The target is a DUF2147 domain-containing protein from Alphaproteobacteria.

Target sequence: MLKTILTSAVLAGALIITSATMSFAGDATGDWVRPNGASKIRISPCGSSLCGKLIWLRDPRNDTKNPDAAKRDRPLLGVQIVQAMKPTDKDNQWKGKVYNAEDGKTYTGFIELTSTNALKLEGCVMGGLICKGETWKRVQ

Starting minibinder: QEEEEEEEELEELEKIAAELEEIYEQLVENGDDDAEVRVELKNGDEFRFKGPDELRKAIRMLLEEARKRRQ

Backbone model:
Amino acid sequence: MLKTILTSAVLAGALIITSATMSFAGDATGDWVRPNGASKIRISPCGSSLCGKLIWLRDPRNDTKNPDAAKRDRPLLGVQIVQAMKPTDKDNQWKGKVYNAEDGKTYTGFIELTSTNALKLEGCVMGGLICKGETWKRVQ
Amino acid sequence: QEEEEEEEELEELEKIAAELEEIYEQLVENGDDDAEVRVELKNGDEFRFKGPDELRKAIRMLLEEARKRRQ
Repeated sequence: MLKTILTSAVLAGALIITSATMSFAGDATGDWVRPNGASKIRISPCGSSLCGKLIWLRDPRNDTKNPDAAKRDRPLLGVQIVQAMKPTDKDNQWKGKVYNAEDGKTYTGFIELTSTNALKLEGCVMGGLICKGETWKRVQ
Repeated sequence: QEEEEEEEELEELEKIAAELEEIYEQLVENGDDDAEVRVELKNGDEFRFKGPDELRKAIRMLLEEARKRRQ
């Protein structure tokens, strides 16, 4: 009786845990600095997606180009510029929306890990056919 | 059918050139020398340009190709 109970409990627990899951979503999370050093974003999970907020600006300013007049006096710091990024069929790539505070427009957006410490962030027109982007570096 | 395909390709080139000109103006206005632009054509071909100088050359080439096809 003692022998059978101990053997069954240990083996079942160990096998289930070790066989499961390498989720890739965590690799894009973290803090990223723009190539010109002017801003940093923090990418983190938001539900089943990834989102990103401005966490630092070299030149703090307000969201003056926002199409919603009620939002134009808010600081850009804390604004969510990377929105609802979901995995695509391509490994290391997510698709969602990107808010560009310079023109107040929201674009179809992509983020892509080109290496562990390099994140390409793109905003697109024509349904993703023409994209403009930059490669951000991971903040250590 | 062939004329319709040729006109659709020409309209694609012209639309792409117009969008790239708008992007070029933004890059120059904002001083975004590190910007990378990628273009995917209908046939799946992809082109990449870094900075305003490469983009300007690409726009010029697209506009000249479109002008030749309308002759």

Nothing here was measured: every structure and every effect on binding is a computed prediction.

## Variant 1

What do E22→D and E36→H do to the starting binder? Helical E22 has no steady target contact, while strand residue E36 forms a backbone hydrogen bond with target G133. Predicted affinity is much lower, and no reliable pose emerges. Aspartate may weaken the helix, and histidine removes a negative charge near target K120.

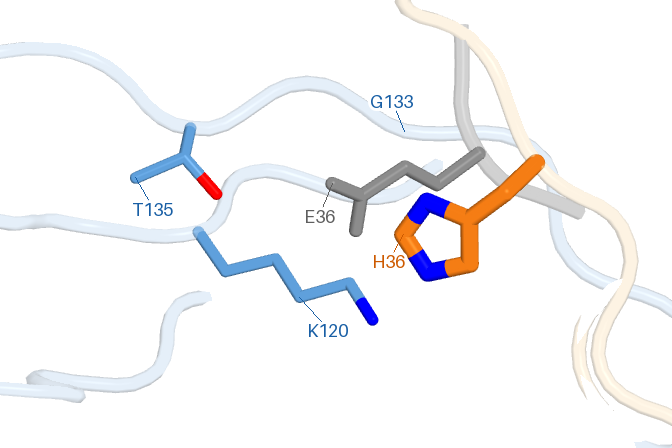
E36→H overlaid on the earlier pose near target K120, G133 and T135, with the old side chain gray, the new one orange and the target blue. The close-ups each come from a single predicted structure, whose polar contacts are dashed; the text goes by what most predictions agree on, which may be fewer bonds.

## Variant 2

How does the binder take I16→F with E36→K? Helical I16 packs against target I130, and E36 pairs with the target backbone. The calculation strongly disfavors the combination and cannot place it confidently. Phenylalanine may crowd I130, or lysine may repel target K120.

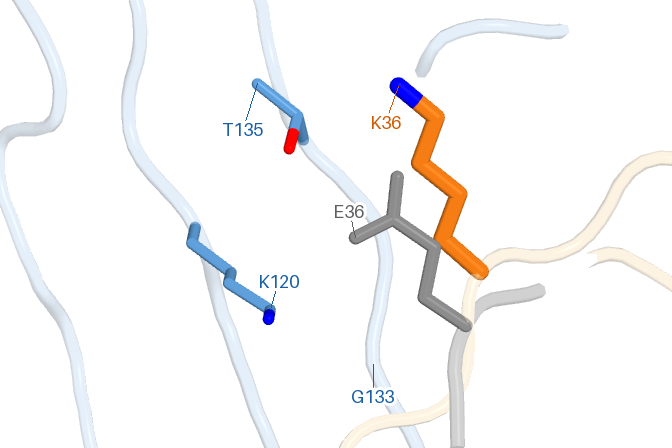
E36→K overlaid on the earlier pose, beside target K120, G133 and T135.

## Variant 3

What follows from D34→E and R38→L? Loop residue D34 touches target P35 and sits near the like-charged E134. Strand residue R38 forms a salt bridge with target E122 and a backbone hydrogen bond with C131. The pair is predicted to be highly deleterious, leaving the pose uncertain. Leucine cannot form that bridge, and glutamate retains the potential repulsion.

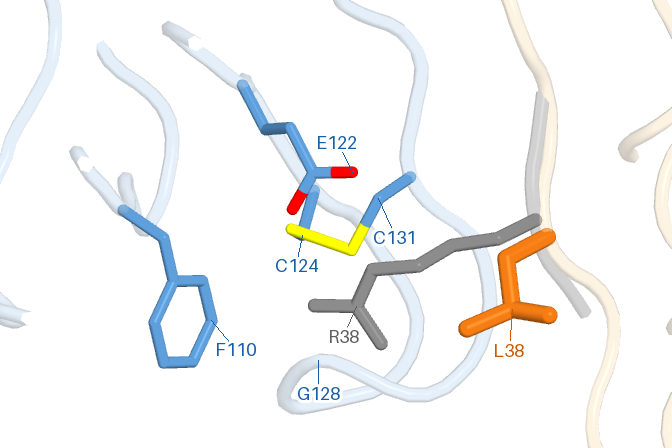
R38→L overlaid on the earlier pose, with target F110, E122 and C131.

## Variant 4

What about three leucines, E19→L, V37→L and E40→L? Helical E19 rests on target M126 and I130, V37 meets target K132, and E40 pairs with the backbone of target L129. The set is expected to reduce affinity. These contacts survive, but binder I23 and Q26 lose target K132, and binder D32 loses its salt bridge to target R34. A bulkier residue 37 may shift the helix.

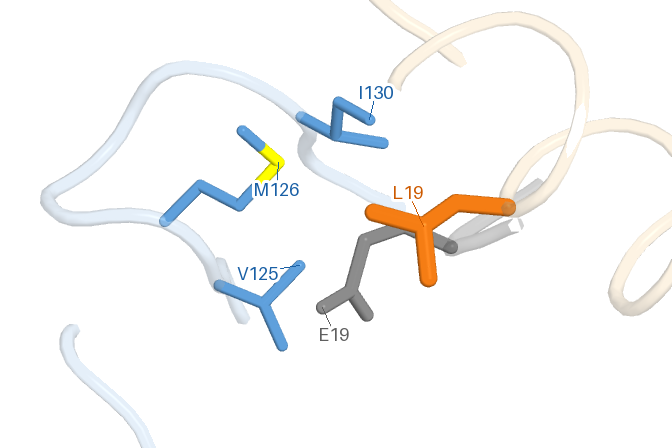
E19→L beside target V125, M126 and I130.

## Variant 5

How do I16→H, D32→N and E40→D fare? I16 contacts target I130, loop residue D32 bridges to target R34, and E40 lies along target L129. Predicted affinity falls sharply, with no dependable pose. Histidine brings polarity to a hydrophobic contact and aspartate generally suits strands poorly, so either could contribute.

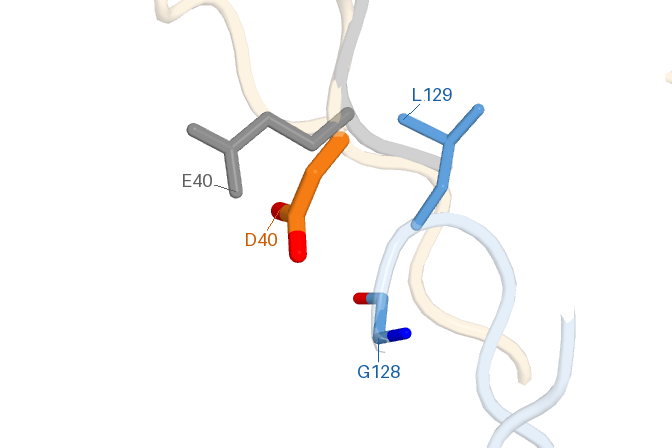
E40→D next to target G128 and L129.

## Variant 6

What happens with N30→K, D34→Y and A35→S? Helical N30 has no lasting target contact. In the loop, D34 touches target P35, and A35 only grazes target residues 132–134. The trio is predicted to be beneficial and becomes the current lead.

K30 forms a salt bridge with target E102, Y34 packs against target P35, N36 and E134, and S35 meets target K132. The binder's Q26 hydrogen bond and D32 salt bridge disappear. A new charge pair and an aromatic ring replacing an ill-placed acid probably outweigh those losses, though no single mutation can be credited.

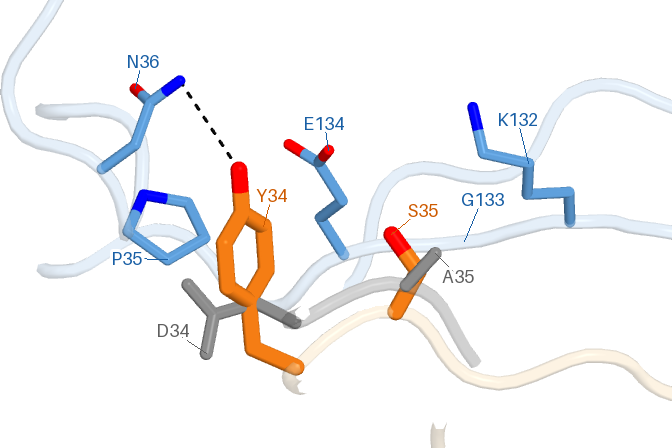
D34→Y and A35→S among target P35, N36, K132, G133 and E134.

## Variant 7

How does the current lead respond to I16→E, L20→Y and V37→L? I16 and L20 both press on target I130, with I16 also reaching M126, while V37 brushes the target strand. The variant is heavily disfavored by the calculation and has no trustworthy pose. Adding charge and bulk probably disrupts this hydrophobic cluster.

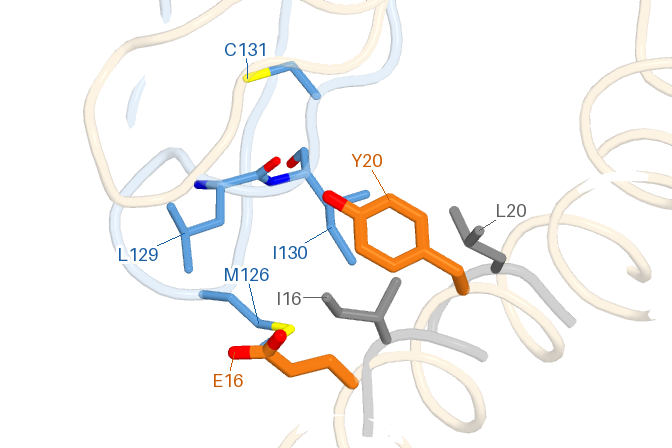
L20→Y and I16→E overlaid on the earlier pose, near target M126 and I130.

## Variant 8

What is the effect of K30→R, E36→L and E40→S? In the current lead, K30 bridges to target E102, E36 bridges to target K120, and E40 bonds to the backbone of target L129. Predicted affinity is lower. R30 keeps its bridge but approaches the positive target K132, and binder K15 leaves target M126. The backbone bonds persist, so the lost K120 bridge is one plausible cause.

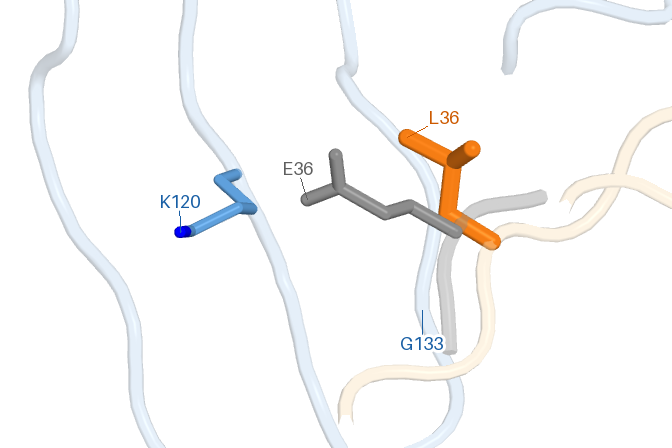
E36→L near target K120 and G133.

## Variant 9

What comes of E19→D and R38→K, which both preserve charge? E19 covers target M126 and I130, and R38 pairs with target E122. Together they are expected to reduce affinity greatly, and the pose becomes unreliable. Aspartate offers less packing surface, while lysine may not reproduce arginine's reach and hydrogen bonding.

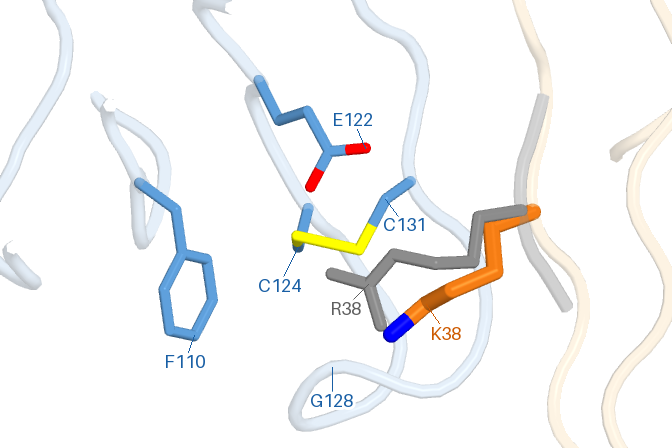
R38→K with target F110, E122 and C131.

## Variant 10

Where do Y34→F and E36→K lead? Y34 lies against target P35, N36 and E134, and E36 bridges to target K120. The calculation disfavors them by a wide margin, giving no convincing pose. Reversing the charge beside K120 is the likelier problem, although the missing tyrosine hydroxyl may also matter.

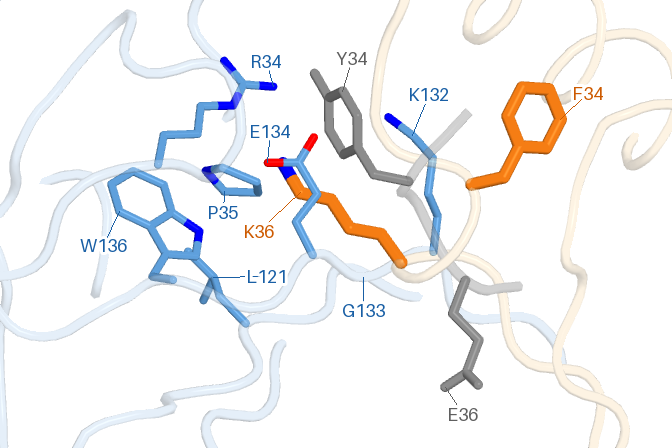
E36→K and Y34→F overlaid on the earlier pose, with target R34, P35, G133 and E134.

## Variant 11

What do the larger side chains of D32→E, E36→W and V37→M bring? D32 sits near target E134, E36 pairs with target K120, and V37 makes only slight contact. The change is predicted to be severely deleterious, with the binder's placement unresolved. Tryptophan forfeits the salt bridge, and the added bulk may obstruct strand pairing.

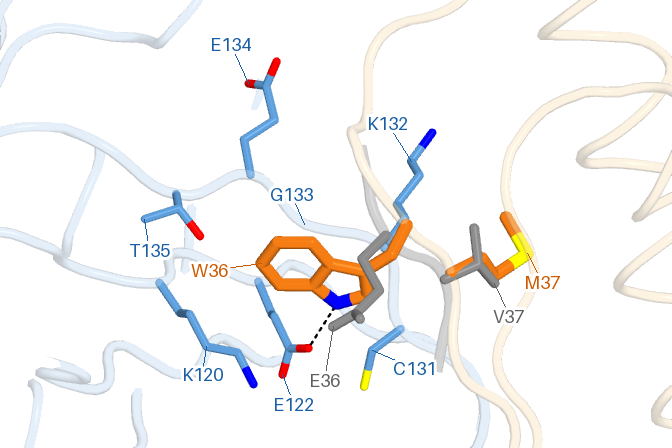
E36→W and V37→M with target K120, E122 and residues 131–135.

## Variant 12

How do two methionines in the helix, K15→M and L27→M, perform? K15 leans on target M126, and L27 on target K132. Predicted affinity is higher, making this the current lead.

Both methionines keep those partners. Binder E19 now reaches target V125, while binder V37 packs on target K132 and D32 forms a salt bridge with it. Flexible, nonpolar side chains may let the helix settle more closely.

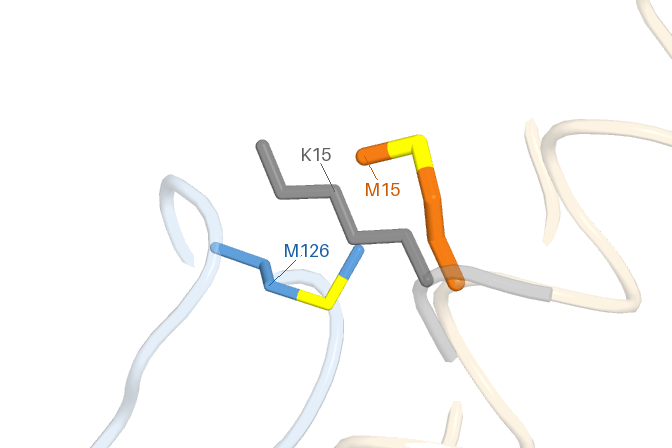
K15→M beside target M126.

## Variant 13

What changes with E36→F and R38→M? The original residues form salt bridges with target K120 and E122, respectively. The swap is expected to reduce affinity. Both backbone bonds remain, F36 packs broadly across the target, and binder S35 gains hydrogen bonds. These gains apparently fail to offset the lost bridges and the contact between binder V39 and target I130, which also goes.

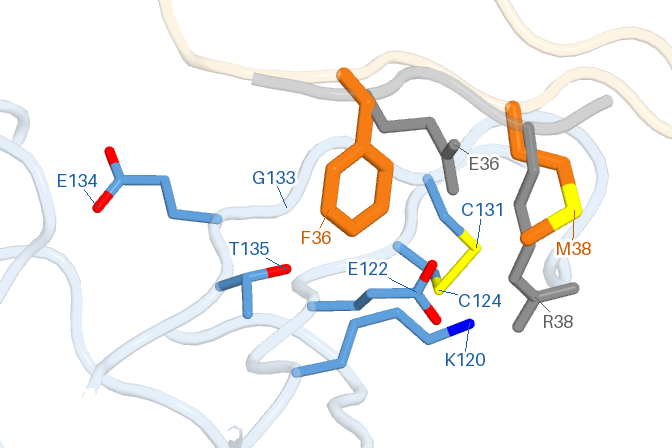
E36→F and R38→M with target K120, E122, C131 and G133.

## Variant 14

What results from I16→V and E40→V? I16 packs against target I130, and E40 holds target L129 through its backbone. The pair is predicted to be neutral, so the current lead stays. Both contacts persist, although binder R38 and V39 lose some packing. Valine probably works at 16 because it resembles isoleucine, and at 40 because it suits a strand.

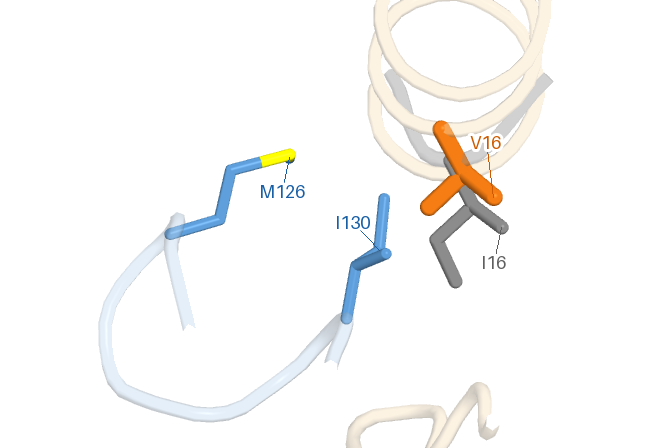
I16→V near target M126 and I130.

## Variant 15

How do R38→P and E40→N affect the strand? R38 and E40 hydrogen-bond to the backbones of target C131 and L129. Predicted affinity drops steeply, and no credible pose is found. Proline lacks an amide hydrogen and cannot bridge to target E122, so it probably breaks the pairing.

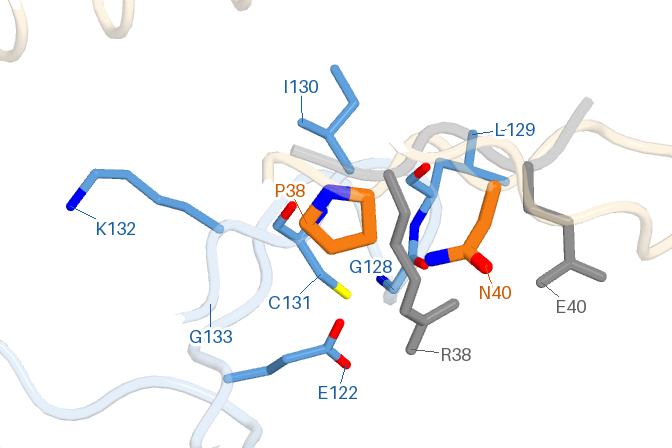
R38→P and E40→N overlaid on the earlier pose, along target E122 and residues 128–133.

## Variant 16

What about E19→K with D45→A? E19 spans target V125, M126 and I130, while D45, on the second strand, has no persistent target contact. Predicted affinity is essentially unchanged, and the mutations are not kept. K19 touches the same residues, though binder V39 loses target I130. Position 19 seems to need a long side chain more than a particular charge.

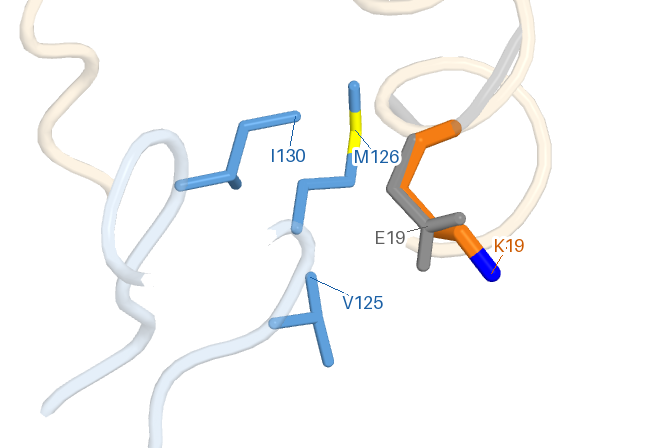
E19→K against target V125, M126 and I130.

## What the target wants

Variant 12 is the best design overall, carrying K15→M, L27→M, N30→K, D34→Y and A35→S. Its modelled interface is confident, and its predicted affinity is much higher than that of the starting binder.

Final sequence: QEEEEEEEELEELEMIAAELEEIYEQMVEKGDDYSEVRVELKNGDEFRFKGPDELRKAIRMLLEEARKRRQ

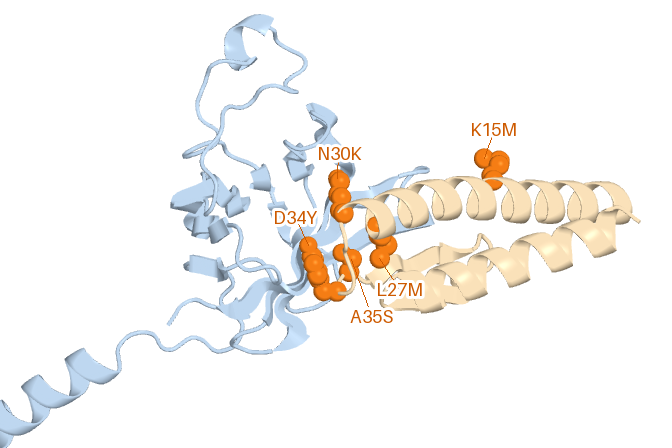
The final complex, with the target pale blue, the binder pale orange and the mutated side chains as orange spheres.

The predictions favor a binder strand whose positions 36, 38 and 40 pair with the backbones of target G133, C131 and L129. Glutamate at 36 and arginine at 38 complement target K120 and E122, and every variant replacing either is disfavored, though always alongside other mutations. Position 40 tolerates valine.

Against target M126 and I130, the calculations favor methionine at binder position 15, isoleucine or valine at 16, a long side chain at 19 and leucine at 20. Further along, the preferred combination has M27, D32, S35 and V37 around target K132, K30 facing target E102, and Y34 on target P35 and N36.

The predictions argue against positive charge at binder position 36, proline in the pairing strand, aromatic or charged residues at 16, and extra bulk at 20 or 37.